Engineer: The target is a bacterial DUF2384 domain-containing protein: MEWQETINALGGRSVLGKGVVSGAAFVESVERGLPRSAITELKRFSHLSDSDLAAVIPRRTLTSMRRSRKLTTEQSDRIARIAGIVALAQRVFGDADAAREWLLAPNPALEGQIPLRLLRTGSGAHLVEAVLIRIEYGVYE

The starting design is a 66-residue minibinder: DPEIRERARREAEDAIRDWPPTSTPGEVRRAAYRRLKADPELSEHFPELLPSFLANVYRTWRALIR

Modelled complex:
């Protein structure tokens, strides 16, 4: 389920390849490098602009990503991480714009940090995921 | 600031009070968000409002429909 939502945020199998039919296959595709079009699909899915993405991807890196048909492993891992959190936020809030705005606003549950910026690292993404899961299943049930 | 938060709370409650008990958390959050987004004064304050608002609105709705 989790990798399925991430793949959908990146344009699905039509973008990532017909062989991406399992979590392991998805991990392999990230290791080989995602196609550049995965960024375009993430922007469409998330409603995040390049200006928004600059919070988590340096502008020089965004420019570099556009020069190659495939992303590096590191770039692909970052894109997959962002996609996974965006997909989770959209499931939790039921609306792409609500999810985007939540990801961009300083958040008291994260000590005033902006959730999108925390996705720069896997550790930051785990914190954001924990907050979203707490909203989805915690005291709010 | 406190006045805007209280107004946002009342507007969200009004938007979701009559939703059926079978509504999902996502449906309730979306409805409340859309109501507040339609109000220029409230949407102007979204950076301060949304983080806790979206987290809490489903619990608030559960209490309203008891």
């Amino acid at each position: 389920m989790e990798w399925q939502e991430t793949i959908n945020a990146l344009g699905g199998r039509s973008v990532l390849g017909k062989g991406v039919v399992s979590g392991a296959a998805f991990v392999e595709s990230v290791e080989r490098g995602l196609p550049r079009s995965a960024i375009t699909e993430l922007k469409r899915f998330s409603h995040l602009s390049d200006s928004d993405l600059a919070a988590v991807i340096p502008r020089r890196t965004l420019t570099s990503m556009r020069r190659s048909r495939k992303l590096t492993t590191e770039q692909s891992d970052r894109i997959a991480r962002i996609a996974g959190i965006v997909a989770l936020a959209q499931r939790v809030f039921g609306d792409a714009d609500a999810a985007r705005e939540w990801l961009l606003a300083p958040n008291p549950a994260l000590e005033g940090q902006i959730p999108l910026r925390l996705l720069r690292t896997g550790s930051g993404a785990h914190l954001v995921e924990a907050v979203l899961i707490r909203i989805e299943y915690g005291v709010y049930e | 600031d406190p006045e805007i938060r209280e107004r946002a709370r009342r507007e969200a409650e009004d938007a979701i009070r009559d939703w059926p008990p079978t509504s999902t958390p996502g449906e309730v959050r979306r409805a409340a968000y859309r109501r507040l987004k339609a109000d220029p004064e409230l949407s102007e304050h979204f950076p301060e409002l949304l983080p806790s608002f979206l987290a809490n609105v489903y619990r608030t709705w559960r209490a309203l429909i008891r």

Where do they meet?

Analyst: The structures and binding outcomes here are all computed, with nothing measured in an assay. Binder helix 2 lies against the target's hydrophobic Val92 and Phe93 and its acidic Asp95, Asp97 and Glu101. Binder helix 3 also meets Phe93 and Glu101, and extends to target Ala105, Asn107 and Ile135.

Engineer: Each round compares a binder variant with the incumbent, the best design so far. After Pro25 to Gly and Pro51 to Ala, does the binder attach better?

Analyst: No, it is predicted to attach far less well. Pro25, in helix 2, has no steady target contact, while Pro51, in helix 3, rests against target Ala105 and Asn107. The variant has no reliable placement, and this round cannot separate the two substitutions.

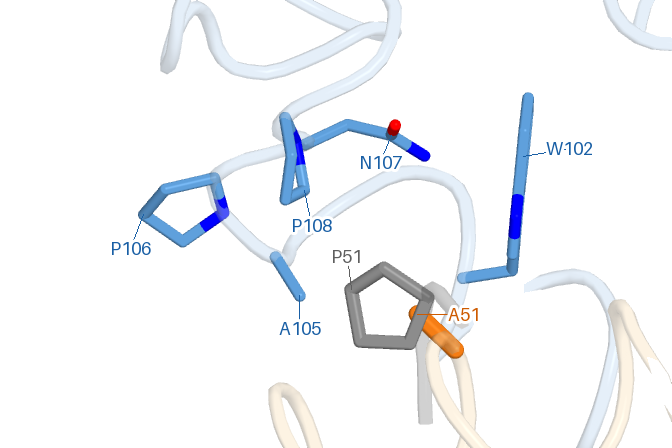
Pro51 to Ala on the earlier pose near target Ala105 and Asn107, with the old side chain gray, the new one orange and target residues blue. These views use one predicted model apiece and draw its polar contacts as dashes; the description keeps to bonds found in a majority of the models.

Engineer: Is the variant with Tyr33 to Thr and Leu54 to Gln a stronger binder?

Analyst: No, it is modelled as far weaker, with no dependable pose. Tyr33, in helix 2, lies across target Asp95, Asp97 and Ala98 and hydrogen-bonds to Glu101. Leu54, in helix 3, touches target Phe93. Threonine has less reach and glutamine is polar, so either could be responsible.

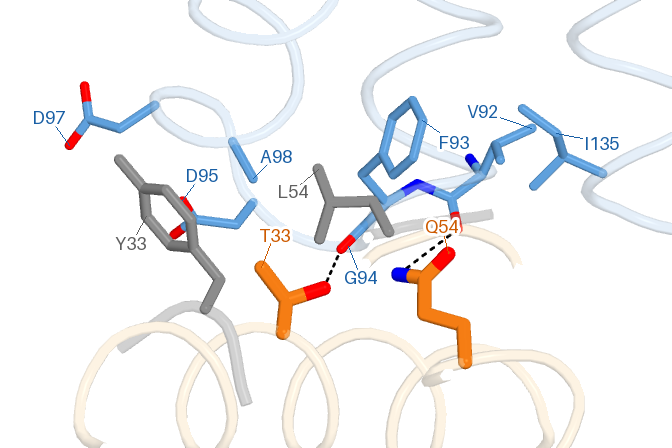
Tyr33 to Thr and Leu54 to Gln, with target Phe93, Asp95, Asp97 and Ala98.

Engineer: Is Pro51 to Ala alone worth synthesizing for tighter binding?

Analyst: No, it is expected to bind far worse. Without the proline ring against target Ala105 and Asn107, this binder finds no convincing position. That substitution could account for the first round's loss by itself.

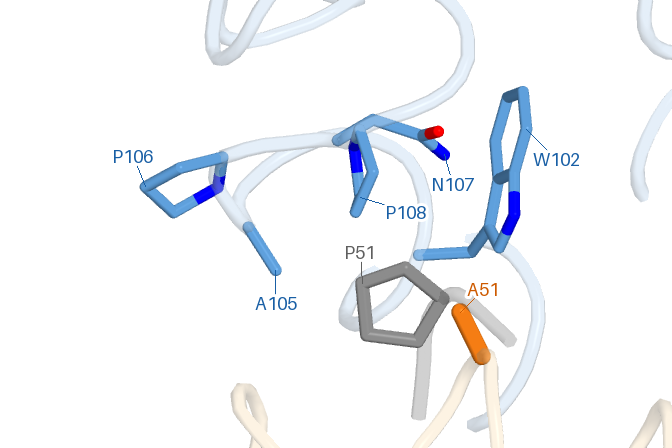
Pro51 to Ala laid onto the earlier pose, beside target Ala105, Pro106 and Asn107.

Engineer: With Arg29 to Met and Leu54 to Val, does it bind less well than the incumbent?

Analyst: Yes, far less well in the prediction, and its placement is uncertain. Arg29, in helix 2, hydrogen-bonds to the backbone of target Val92 and Ile135 and, like binder Leu54, leans on target Phe93. Methionine cannot donate those bonds and valine is shorter than leucine; either may matter.

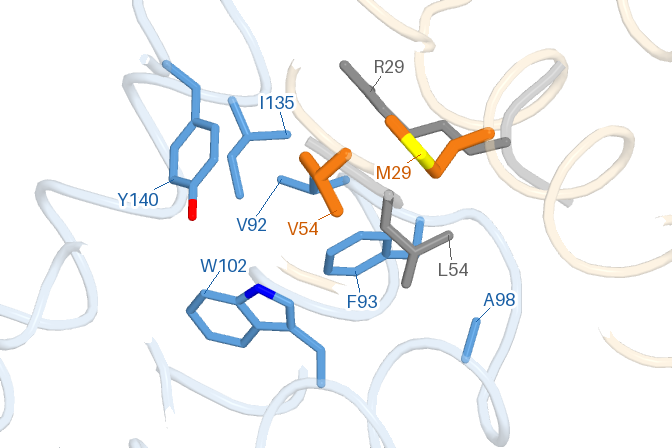
Arg29 to Met and Leu54 to Val, with target Val92, Phe93 and Ile135.

Engineer: What's the binding verdict on Phe46 to Leu with Pro51 to Ala?

Analyst: Favorable: predicted binding is stronger, and both substitutions carry forward. In helix 3, Phe46 presses on target Glu101, whereas Leu46 only grazes it. Ala51 trades proline's packing for light contact with target Trp102, Tyr140 and the loop around Asn107. Binder Pro25 gains packing against target Glu136 and Tyr137, and binder Arg29 against target Ile135, while binder Leu54 eases off target Phe93. Since Ala51 alone does badly, Leu46 makes the difference in this pairing, perhaps by letting the helices settle differently.

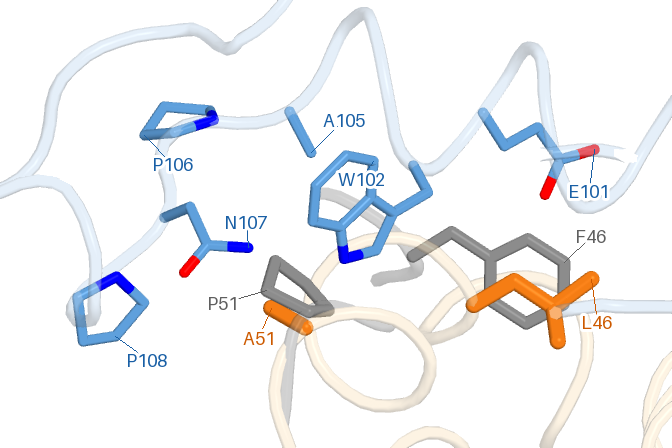
Phe46 to Leu and Pro51 to Ala, with target Glu101, Trp102 and Asn107.

Engineer: Does the binder attach better after Asn56 to Met?

Analyst: No, modelled attachment is far poorer. Asn56, in helix 3, only brushes target Tyr140, yet the methionine variant has no trustworthy pose. So faint a contact does not explain the loss.

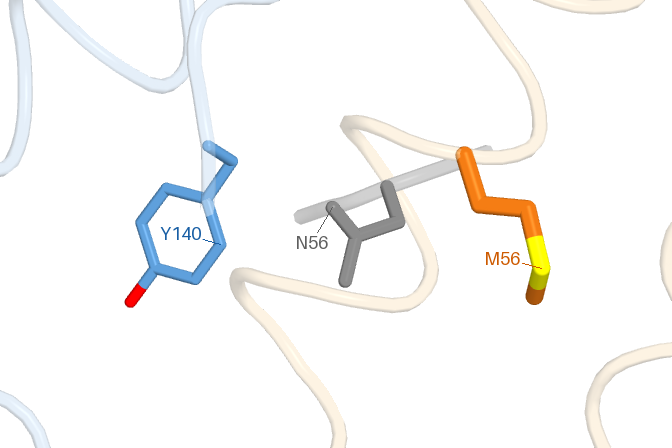
Asn56 to Met beside target Tyr140.

Engineer: Do Arg29 to Val and Arg59 to Lys make a stronger binder?

Analyst: No, a far weaker one by prediction, with no settled placement. In the incumbent, Arg29 bonds to the backbone of target Val92, Ile135 and Glu136, while Arg59, in helix 3, skims target Gly138 and Glu141. Valine's inability to make those bonds seems the likelier cause, but the substitutions are not separated.

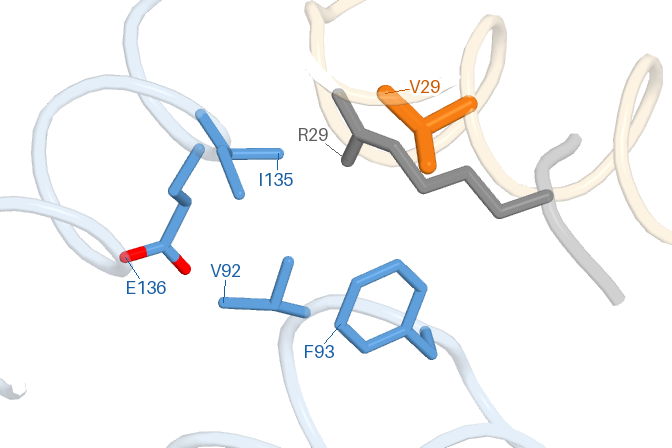
Arg29 to Val, with target Val92, Phe93, Ile135 and Glu136.

Engineer: Is Leu46 to Met worth making if I want tighter binding?

Analyst: Yes, likely so: computed binding improves, and Met46 joins the incumbent. Like leucine, it only grazes target Glu101. Elsewhere, binder Lys37 gains a salt bridge to that glutamate and binder Leu50 settles against target Trp102, while Pro25's packing and Arg29's bond to target Glu136 are lost. The flexible, unbranched methionine may help indirectly, by giving its neighbors room.

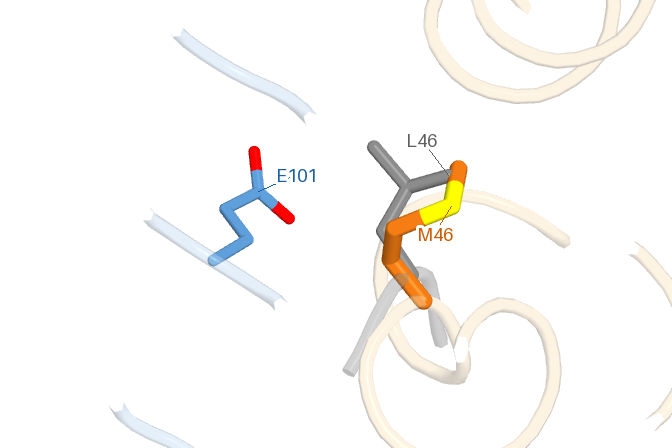
Leu46 to Met beside target Glu101.

Engineer: Does the Tyr33 to Phe variant bind less well?

Analyst: Yes, it is predicted to bind far less well and cannot be placed reliably. Phenylalanine keeps the ring that covers target Asp95 and Ala98 but lacks the hydroxyl that bonds to target Glu101. That suggests the hydrogen bond is important.

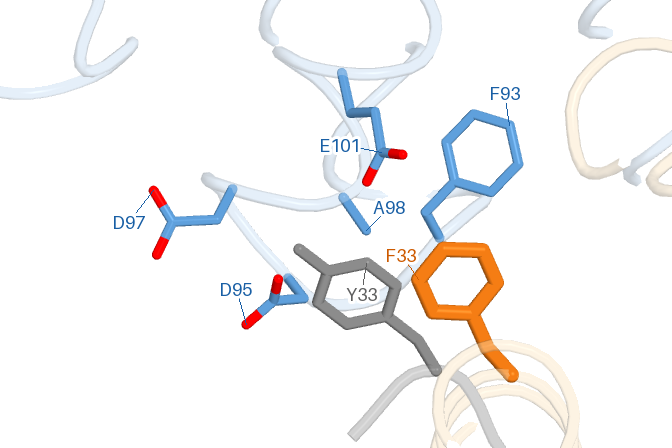
Tyr33 to Phe, with target Asp95, Ala98 and Glu101.

Engineer: What's the verdict on Ala51 to Ile?

Analyst: Unfavorable: much weaker modelled binding, with no clear pose. Ala51 sits lightly against target Trp102, Asn107 and Pro108. A bulky, branched side chain probably does not fit beside that loop.

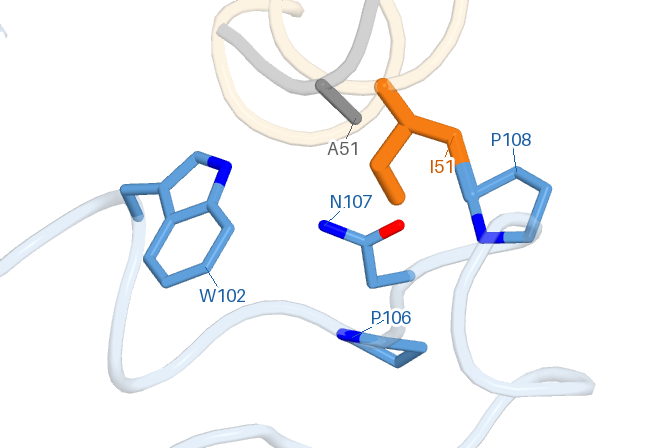
Ala51 to Ile, with target Trp102, Asn107 and Pro108.

Engineer: Does Arg29 to Ala improve attachment?

Analyst: No, the binder is expected to attach far less well, and its position becomes uncertain. Alanine can neither bond to the backbone of target Val92 and Ile135 as arginine does nor match its reach across Phe93. This time the loss belongs to position 29 alone.

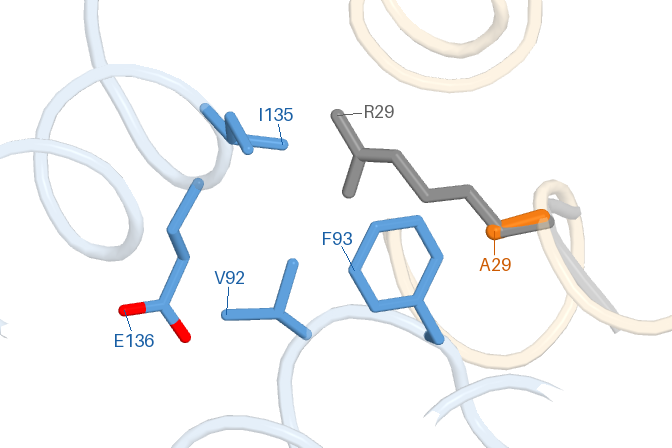
Arg29 to Ala on the earlier pose, with target Val92, Phe93 and Ile135.

Engineer: Is the binder stronger with Arg30 to Ile and Leu54 to Ala?

Analyst: No, it is computed to be far weaker, without a credible pose. Arg30, in helix 2, lies on target Gly94, forms a salt bridge with Asp95 and shares a backbone hydrogen bond with Phe93. Binder Leu54 just reaches that phenylalanine. Isoleucine removes the charge and alanine may leave a cavity, but their effects cannot be told apart.

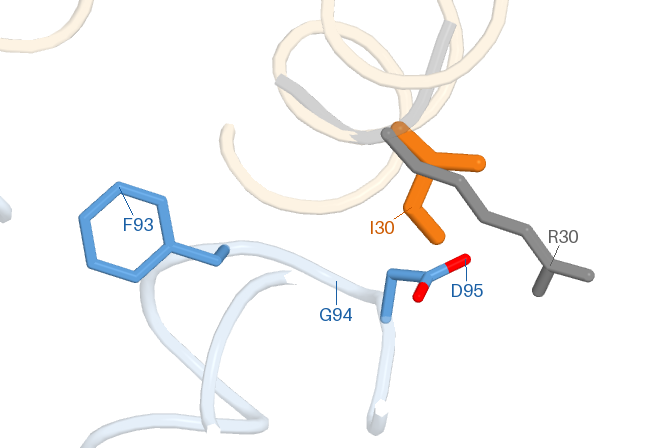
Arg30 to Ile on the earlier pose, with target Phe93, Gly94 and Asp95.

Engineer: Would Pro25 to Gly alone be worth synthesizing?

Analyst: Yes, probably: it is predicted to bind better and becomes the incumbent, keeping Met46 and Ala51. Pro25 has faint contact with target Val92 and Glu136, and Gly25 only with Val92, so the contacts do not explain the gain. Removing the rigid ring may relax this part of helix 2.

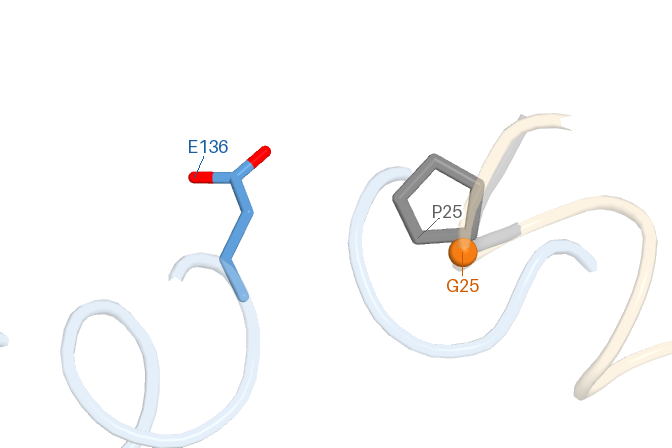
Pro25 to Gly near target Glu136.

Engineer: Does Arg29 to Trp leave it binding less well?

Analyst: Yes, far less well as modelled. Tryptophan rests against target Phe93, Ala98 and Trp102, but arginine's bonds to the backbone of target Val92 and Ile135 are gone. The binder shifts, gaining contacts through its Gly25, Leu50 and Ala51, while its Arg30 loses the bond to target Phe93 and its Tyr33 comes off target Asp95 and Asp97. The new packing apparently cannot replace the original arrangement.

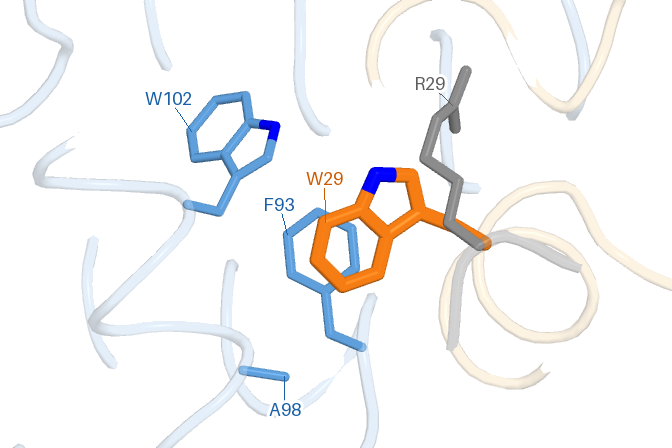
Arg29 to Trp, with the old binder laid onto the new pose beside target Phe93, Ala98 and Trp102.

Engineer: What's the verdict on Arg30 to Tyr with Ala55 to Tyr?

Analyst: Unfavorable: predicted binding is far weaker. Tyr30 touches target Gly94 and Asp95 but lacks Arg30's backbone bond to Phe93. In helix 3, Ala55 nestles against target Ile135 and Tyr140; Tyr55 keeps the first contact and hydrogen-bonds to target Trp102 and Asn107. However, binder Arg29 loses its packing against target Phe93, and binder Tyr33 against target Asp95 and Asp97. Either new ring might be disturbing helix 2's fit.

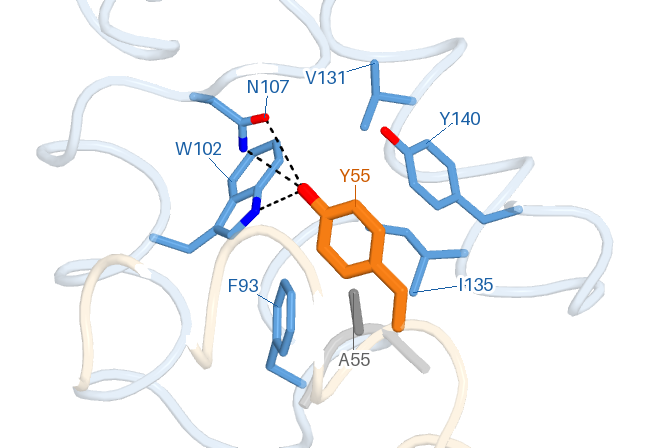
Ala55 to Tyr, with target Trp102, Asn107, Ile135 and Tyr140.

Engineer: After Arg30 to Glu, does it attach better?

Analyst: No, it is expected to attach far worse, with no reliable placement. The incumbent's Arg30 lies on target Gly94 and bonds through its backbone to Phe93. Glutamate brings a negative charge near target Asp95, so repulsion is a plausible cause.

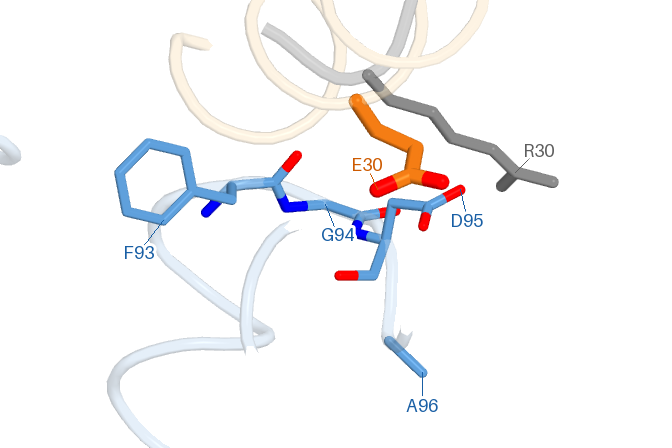
Arg30 to Glu on the earlier pose, with target Phe93, Gly94 and Asp95.

Engineer: Is the Tyr33 to Leu variant a stronger binder?

Analyst: No, it is modelled as far weaker, and its pose is unresolved. Leucine has neither the flat ring that spans target Asp95, Asp97 and Ala98 nor the hydroxyl that bonds to Glu101. Threonine, phenylalanine and leucine all lack a hydroxyl at tyrosine's reach, which may be their shared problem.

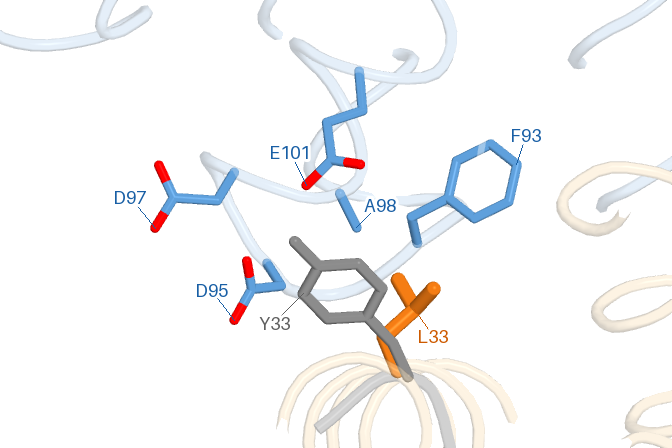
Tyr33 to Leu on the earlier pose, with target Asp95, Asp97, Ala98 and Glu101.

Engineer: Which design ranks best overall?

Analyst: The one carrying Pro25 to Gly, Phe46 to Met and Pro51 to Ala. It is predicted to bind far better than the start, with a confidently modelled interface: DPEIRERARREAEDAIRDWPPTSTGGEVRRAAYRRLKADPELSEHMPELLASFLANVYRTWRALIR

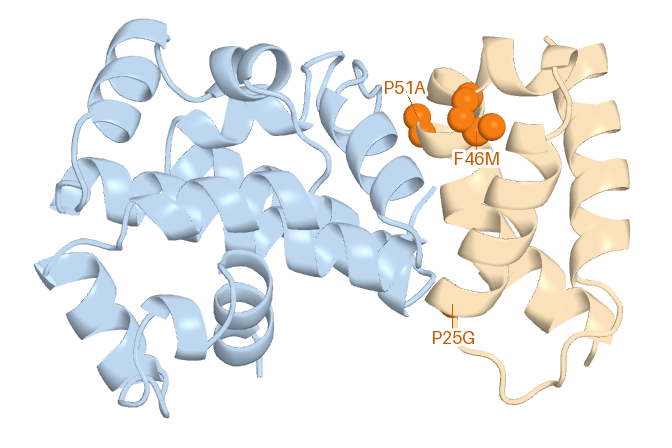
The final complex, with the target pale blue, the binder pale orange and the changed binder positions 25, 46 and 51 as orange spheres.

Engineer: What does this target want from a binder?

Analyst: The predictions favor a helix 2 that offers hydrogen bonds and positive charge. Binder Arg29 bonds to the backbone of target Val92 and Ile135 while lying against Phe93, and binder Tyr33 supplies both a ring and a hydroxyl for target Glu101. Binder Arg30 sits on the target loop at Gly94. Binder Arg34 and Lys37 form salt bridges with target Asp95 and Glu101 respectively, though neither is varied here.

On helix 3, binder Leu50 covers target Phe93, Ala98 and Trp102. The binder's small Ala51 and Ala55 sit close to target Tyr140, and its Arg59 bonds to the backbone of target Gly138 and Tyr140. Binder Met46 and Gly25 are favored despite little direct contact, and Ala51 depends on context, faring badly while Phe46 remains.

The predictions argue against replacing binder Arg29 or Tyr33, and against an acid at position 30, a bulky branched side chain at 51 or methionine at 56. Substitutions at 54, 55 and 59 appear only in losing pairs, so their individual cost remains unknown.